Designing a minibinder against ribosomal RNA methyltransferase H

The target is ribosomal RNA large subunit methyltransferase H from Bacillota, an enzyme that methylates RNA in the bacterial ribosome.

Target sequence: MKINIVAVGRLKEKFWEDAVKEYTKWLEKYCECRVIEIPDGRTPEAEGIEIKKKVSGCVIACDVQGKLISSEDLADMIDKKASAGKSELTFLIGGSEGLSAEVKNLAEEKISFGRATFPHRMMRAILCEQIYRAFTILHHTPYHK

The binder is a 79-residue miniprotein that meets the target with two helices.

Starting binder sequence: MSEQERSKIRIYAGFGREFQEEAEQELREARERGASPAELRQVEANEAQYKRYLADMKRHYRRLLGLSEEEFLALVRQQ

In silico complex, binder last:
């Protein structure tokens, strides 16, 4: 299975970079994982043009207004997409102003891990961890709980 | 302790600082705009979510490092 994470913006702090690297390395046990950085644009629409060049497979938008999901829900979603023959998933994280409407319309799923507004740079690390947690649930590996 | 192990301490400490700063800024901004009671309750709920995420990260990293809570927090304080 391939997991792409397409995220807008540069990480400002080394500990953000280290967190993303650690989780993506753990993910290597379960999937082929790529984190693709889109430069900040003047508008979400400008960023959307670049995002569209990088999406492939099933698109899942991270949107604070999306469907609230648990770690178990994310695991189930990944499993169901794989069972349906969708072996490549692309998760999207917008910049400070979020994703454009056009980009959100590409998504098969719009998800949220809570209503808190995480800084978009922090969300990248949180998403990597949540995807790892989802795989540990699917593989019954001690990590979750 | 290896560098990979020290990195986990730094990651936790960094997330803790950023969550605290974000929660404080959200509350300050809400009050400056005259937020409704419903908006203030949402700001408080956001802070609770940050705290739950940090608690989960602490539990996970303690397990990976084989540390008690006291030992873990002592290392975090050295950051």
């Amino acid at each position: 299975m391939k997991i792409n994470i397409v995220a807008v913006g540069r990480l400002k702090e080394k500990f953000w970079e280290d967190a993303v690297k650690e989780y993506t390395k753990w993910l290597e046990k379960y999937c082929e994982c790529r984190v693709i950085e889109i430069p900040d644009g003047r508008t979400p629409e400008a960023e959307g043009i670049e995002i569209k060049k990088k999406v492939s497979g099933c698109v899942i938008a991270c949107d604070v207004q999306g469907k609230l999901i648990s770690s178990e829900d994310l695991a189930d979603m990944i499993d169901k997409k794989a069972s349906a023959g969708k072996s490549e998933l692309t998760f999207l994280i917008g910049g400070s102003e979020g994703l454009s409407a056009e980009v959100k319309n590409l998504a098969e799923e719009k998800i949220s891990f809570g209503r808190a507004t995480f800084p978009h740079r922090m969300m990248r690390a949180i998403l990597c961890e949540q995807i790892y947690r989802a795989f540990t649930i699917l593989h019954h590996t001690p990590y979750h709980k | 302790m290896s560098e990979q192990e020290r990195s986990k301490i730094r990651i936790y400490a960094g997330f803790g600082r950023e969550f605290q700063e974000e929660a404080e800024q959200e509350l300050r901004e809400a009050r400056e705009r005259g937020a409704s009671p419903a908006e203030l309750r949402q700001v408080e709920a956001n802070e609770a979510q940050y705290k739950r995420y940090l608690a989960d990260m602490k539990r996970h990293y303690r397990r990976l490092l084989g540390l008690s809570e006291e030992e873990f927090l002592a290392l975090v304080r050295q950051q």

The site on the target spans a helix carrying Phe15, Trp16, Glu22, Tyr23 and Trp26, a loop from Gly114 to Pro119, and a helix carrying Met122, Ile126, Glu129 and Arg133. All structures and binding effects described here come from computation, and none has been measured in a laboratory. Each mutant is built from, and compared with, the parent sequence, meaning the best design so far.

What does Q25R do in the binder's first helix?

Prediction: The change is predicted to be harmless, with no gain either. Neither glutamine nor arginine keeps a lasting contact with the target, so the added charge has no partner. The parent sequence stays.

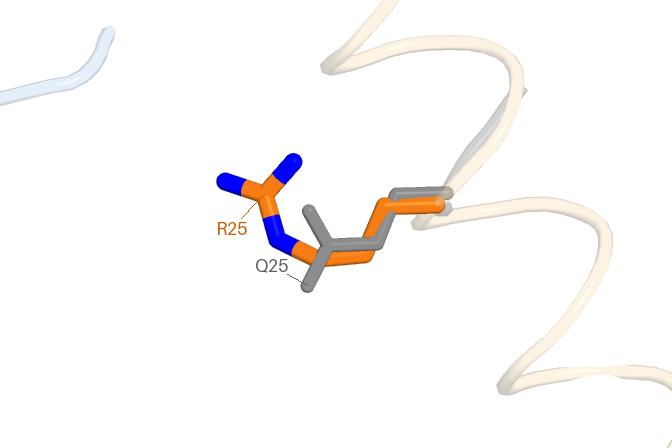
Q25R, in the close-up colours of gray for the old side chain, orange for the new and blue for the target, which here is too distant to be drawn. Dashes in these pictures mark polar contacts in a single prediction; the text follows the consensus of the predictions, so the two can differ.

What if Q25R is combined with Y50F in the second helix?

Prediction: Predicted affinity increases, and both changes enter the parent sequence. Binder Tyr50 lay against target Ala116 and Phe118 and hydrogen-bonded to the backbone of Thr117. Phenylalanine keeps the packing but lacks the hydroxyl for that bond. Arg25 still has no partner, while binder Arg10 gains a salt bridge to target Asp18. Since Q25R alone was neutral, Y50F is the likelier contributor, though it is not tested alone and its contacts offer no clear reason.

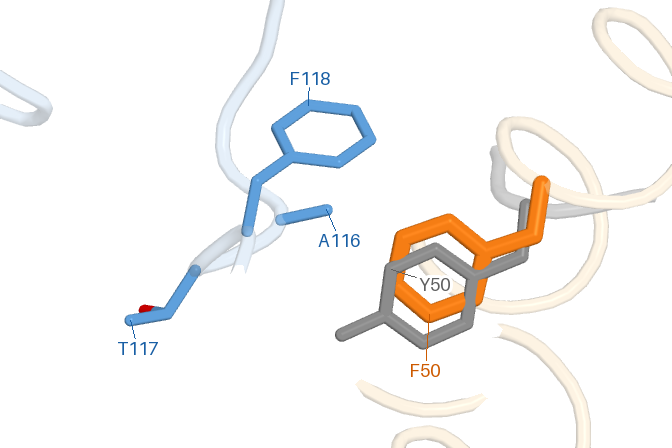
Y50F beside target Ala116, Thr117 and Phe118.

How does the first helix respond to K8L with F19I?

Prediction: Predicted affinity is about the same, and neither change is kept. Binder Lys8 had a salt bridge to target Glu22, whereas leucine rests on target Trp26. Binder Phe19 touched target Phe118 and Met122, and the smaller isoleucine reaches only Met122. The binder shifts, bringing its Gln4 onto target Trp26 and its Ser7 into a hydrogen bond with target Glu22. Gains and losses may cancel.

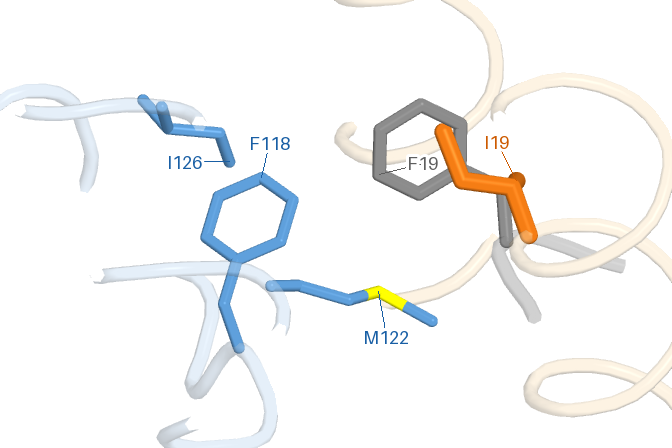
F19I with target Phe118, Met122 and Ile126.

What comes of pairing E18V with F50W?

Prediction: The pair is predicted to be harmless but no improvement, so it is dropped. In the first helix, valine retains the contacts of binder Glu18 with target Phe15, Trp16 and Met122, and adds Pro119. Tryptophan covers target Ala116 and Phe118 just as binder Phe50 did, so its larger ring finds no new partner.

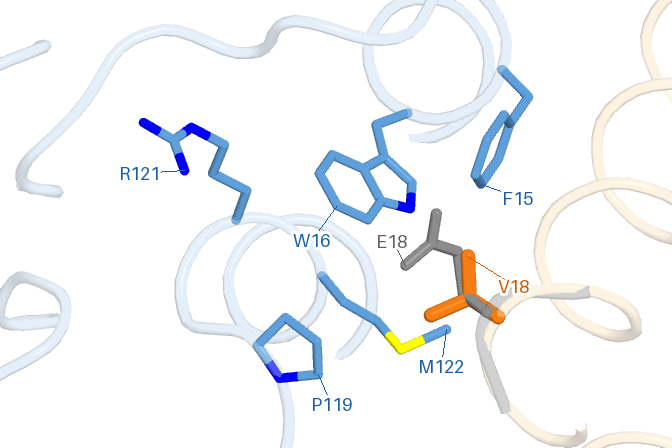
E18V among target Phe15, Trp16, Pro119, Arg121 and Met122.

How does a mutant with I11T in the first helix and D56E in the second fare?

Prediction: Predicted affinity decreases sharply, and the parent sequence stands. Binder Ile11 sat against target Asp18 and Ala19, but the smaller, more polar threonine only grazes target Phe15 and Ala19. Binder Asp56 formed a salt bridge with target Arg133, despite the like charge of target Glu129 nearby. Glutamate merely brushes Arg133. Either loss could matter, and this mutant cannot separate them.

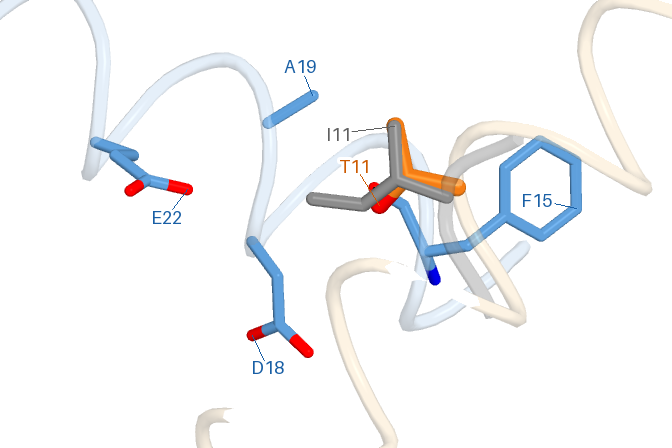
I11T near target Phe15, Asp18, Ala19 and Glu22.

What about D56Y on its own?

Prediction: This change is predicted to be very harmful and is discarded. Tyrosine lies against target Arg133 and Lys145, but it has no charge with which to replace the salt bridge. Binder Gln49 also loses touch with target Phe118. A plausible reading is that the position suits a short acidic side chain better than a bulky one.

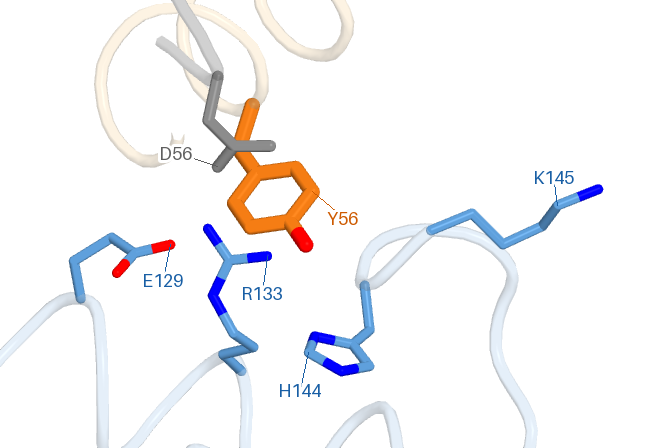
D56Y with target Glu129, Arg133, His144 and Lys145.

What happens with E26Q, in the first helix?

Prediction: Predicted affinity increases greatly, and this mutant becomes the parent sequence. Binder Glu26 hardly reached target Thr117, while glutamine hydrogen-bonds to its backbone. An amide can donate a hydrogen bond, which a charged carboxylate cannot, and this may suit the loop. The whole binder also shifts. Its Gln4, Ser7 and Lys8 settle on target Trp26, and the salt bridges from binder Lys8 to target Glu22 and from binder Arg10 to target Asp18 disappear. The gain may owe as much to the new placement as to the bond.

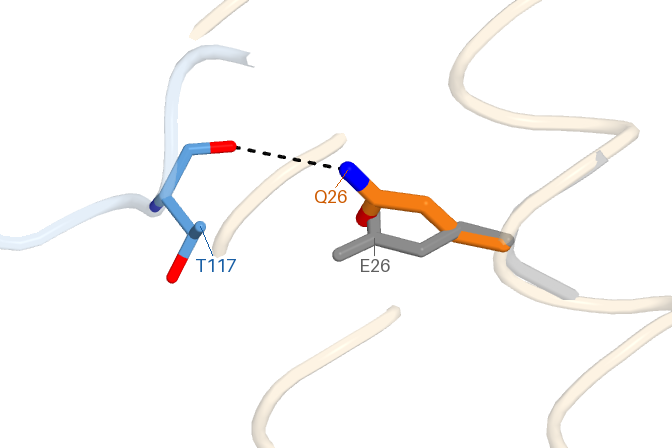
E26Q beside target Thr117, with the old binder laid onto the new pose.

What is the effect of F19L?

Prediction: Predicted affinity decreases, so phenylalanine stays. Binder Phe19 now spans target Phe118, Met122 and Ile126. Leucine holds Phe118 and Met122 and picks up Pro119, but misses Ile126. The start of the binder's first helix leaves target Trp26, and binder Lys8 returns to target Glu22. The ring's reach across this hydrophobic patch may help hold the newer placement.

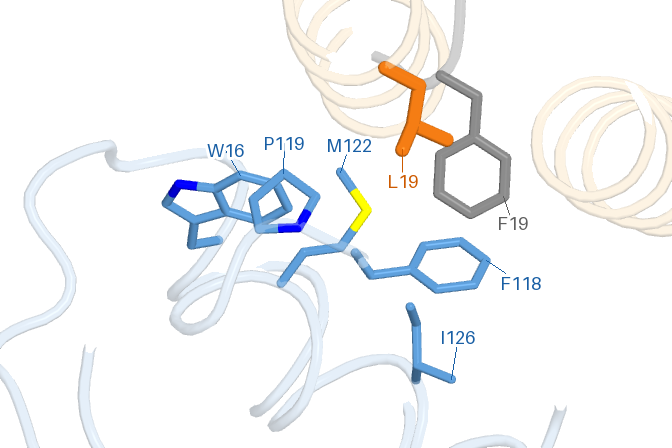
F19L among target Trp16, Phe118, Pro119, Met122 and Ile126.

How do E18L and Q49A act together?

Prediction: They are predicted to be neutral overall and are not carried forward. Leucine touches target Phe15 and Trp16 as binder Glu18 did, without placing a negative charge near target Glu13. In the second helix, binder Gln49 hydrogen-bonded to the backbone of target Phe113 and Ala116 and nestled against the loop, whereas alanine just skims Ala116. Relief at one position could offset a loss at the other, or neither may matter much.

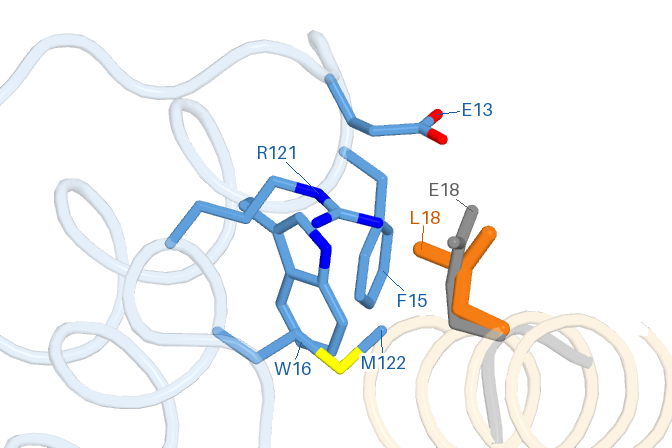
E18L with target Glu13, Phe15, Trp16, Arg121 and Met122.

What does D56E do alone in the present parent sequence?

Prediction: A large decrease in affinity is predicted, and the change is rejected. Binder Asp56 by now has only a glancing contact with target Arg133, and glutamate makes a salt bridge to it. Yet the binder shifts, and its Gln4, Ser7 and Lys8 all leave target Trp26. Every mutant with a larger residue at position 56 has fared badly, which suggests that size matters more here than the salt bridge.

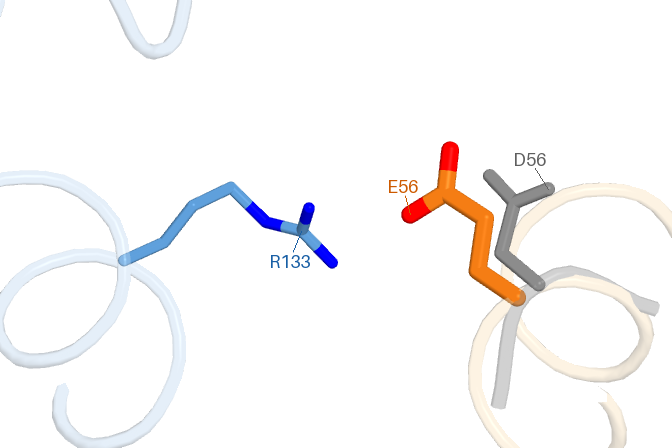
D56E beside target Arg133, with the old binder laid onto the new pose.

Where does F19I with R63E lead?

Prediction: The combination is predicted to be harmful, leaving the parent sequence as it is. Isoleucine keeps target Met122 but loses Phe118 and Ile126. In the second helix, binder Arg63 was only just in reach of target Tyr143, and glutamate makes no lasting contact. The binder again slides off target Trp26. The resemblance to F19L points to position 19, although R63E may contribute, and F19I with K8L was tolerated in the earlier placement.

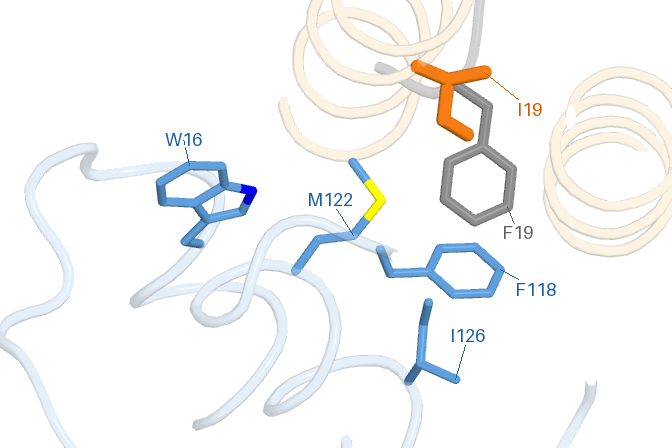
F19I with target Trp16, Phe118, Met122 and Ile126.

What follows from Y53F in the second helix?

Prediction: Predicted affinity is essentially unchanged, and tyrosine is retained. Binder Tyr53 rested on target Ile126 and Glu129 and hydrogen-bonded to the latter. Phenylalanine gives up that bond, keeps the packing and also touches target Phe118. The hydroxyl appears dispensable.

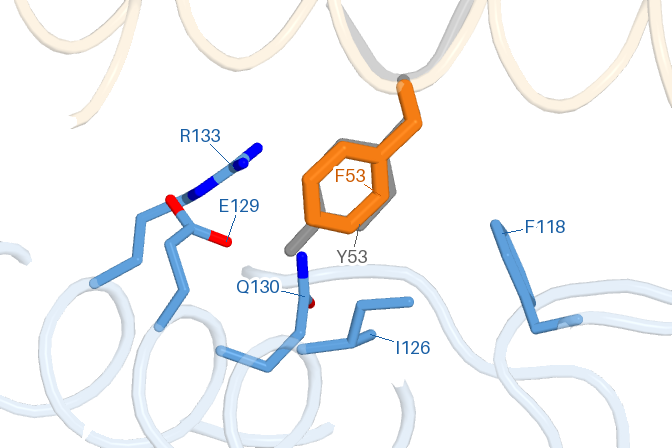
Y53F among target Phe118, Ile126, Glu129, Gln130 and Arg133.

How does I11H compare with the parent sequence?

Prediction: It is predicted to be harmless, without an advantage, and is not adopted. Binder Ile11 now lies against target Glu22, Tyr23 and Trp26. Histidine keeps these neighbours and adds hydrogen bonds to Glu22 and Tyr23. Those bonds may only repay the cost of taking a polar ring out of water.

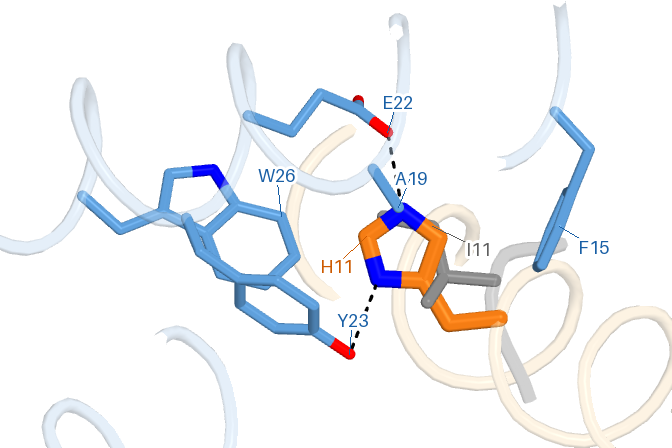
I11H with target Phe15, Ala19, Glu22, Tyr23 and Trp26.

What does L65M bring to the second helix?

Prediction: The change is predicted to be helpful and joins the parent sequence. Neither leucine nor methionine has a lasting contact with the target, and elsewhere binder Phe15 loses its contact with target Tyr23. The contacts do not explain the gain, though an effect on the binder's own packing is possible.

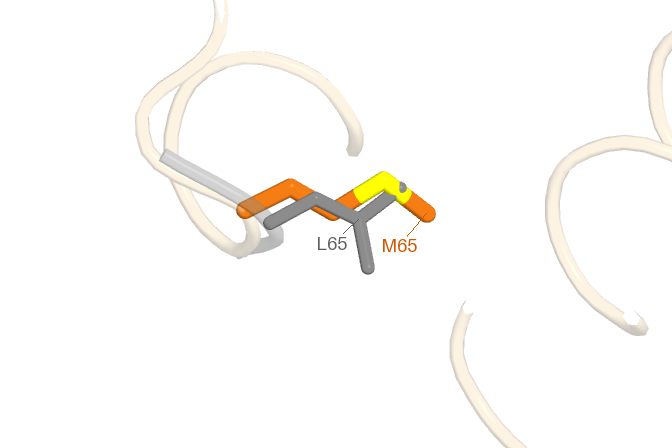
L65M, with no target residue close enough to be drawn.

What about E5D, near the start of the first helix?

Prediction: Predicted affinity holds level, so the change is left out. Both acidic side chains stay clear of the target. Binder Tyr53 gains a contact with target Gln130, to no evident benefit.

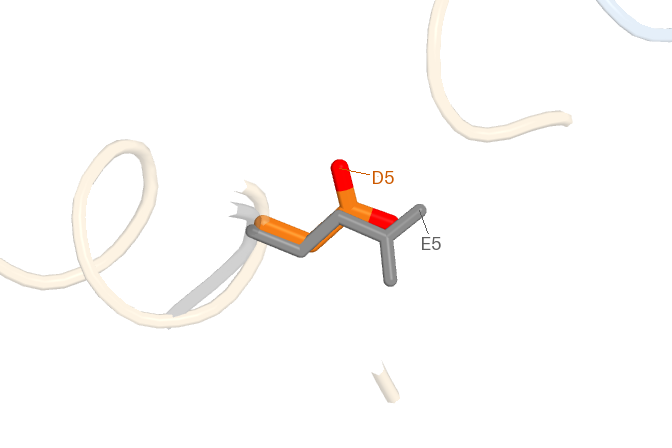
E5D, with no target residue near enough to appear.

What is the result of R33K, at the other end of that helix?

Prediction: This swap is predicted to be neutral, and arginine stays. The positive charge is preserved, and neither side chain engages the target.

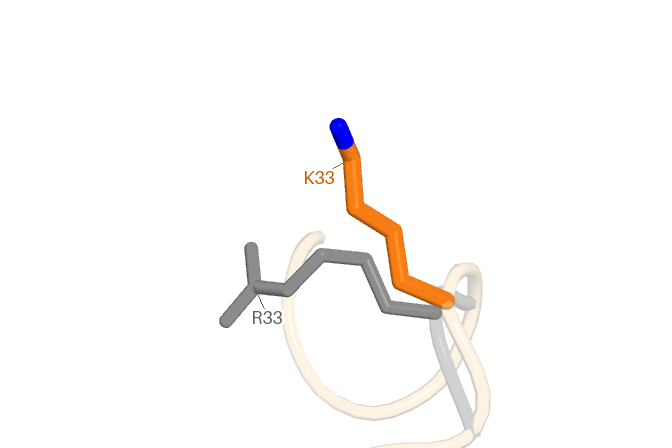
R33K, with no target residue within drawing range.

What happens when E5D is paired with F50Y?

Prediction: Predicted affinity neither increases nor decreases appreciably, and the parent sequence is kept. Binder Asp5, like Glu5, stays away from the target. Binder Phe50 touched target Phe118 and Pro119. Tyrosine keeps Phe118 and restores the hydrogen bond to the backbone of target Thr117, which binder Asn46 now bonds to as well. Since E5D alone was neutral, the two rings seem interchangeable here, so the earlier gain with Y50F probably depended on its context.

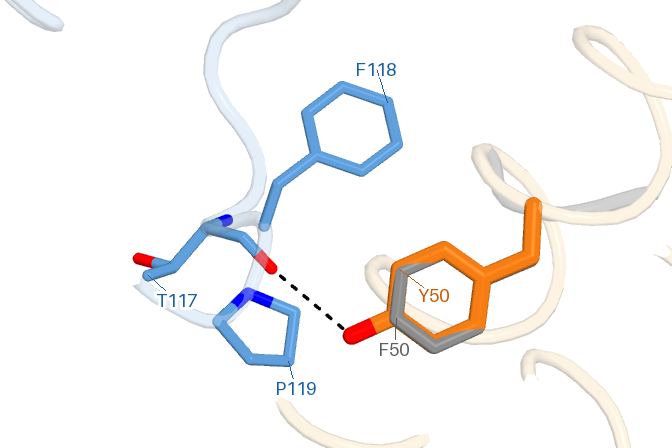
F50Y beside target Thr117, Phe118 and Pro119.

The best design overall carries Q25R, E26Q, Y50F and L65M. Its predicted affinity is far higher than that of the starting binder, and its interface is modelled with confidence.

Final binder sequence: MSEQERSKIRIYAGFGREFQEEAERQLREARERGASPAELRQVEANEAQFKRYLADMKRHYRRLMGLSEEEFLALVRQQ

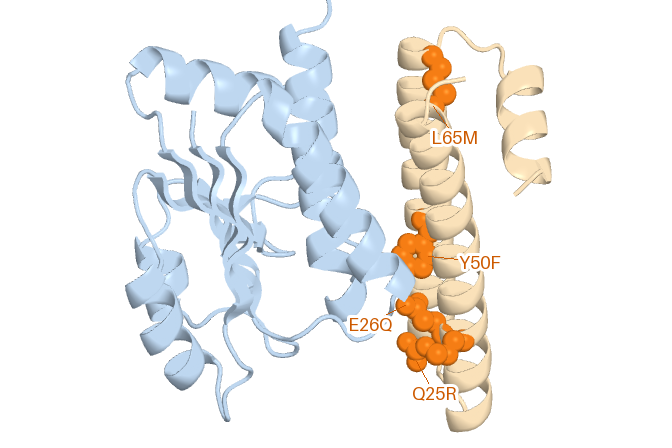
The final complex, with the target pale blue, the binder pale orange and the side chains that differ from the start as orange spheres.

The predictions favor a binder that covers the target's hydrophobic surface with aromatic rings. Binder Phe19 spans target Phe118, Met122 and Ile126, flanked by binder positions 50 and 53, where phenylalanine and tyrosine both serve. Binder Phe15, never varied, meets target Phe15, Trp16 and Ala125. The favored placement lays binder Gln4, Ser7 and Lys8 on target Trp26, with isoleucine or histidine at binder position 11 alongside.

The predictions also favor neutral glutamine over glutamate at binder position 26, although its bond to target Thr117 is not a steady feature of the final model. They prefer short aspartate at position 56 and, for unclear reasons, methionine at 65. They argue against enlarging position 56, replacing the ring at 19 with a branched aliphatic side chain, or adding a salt bridge at the cost of the contacts around target Trp26.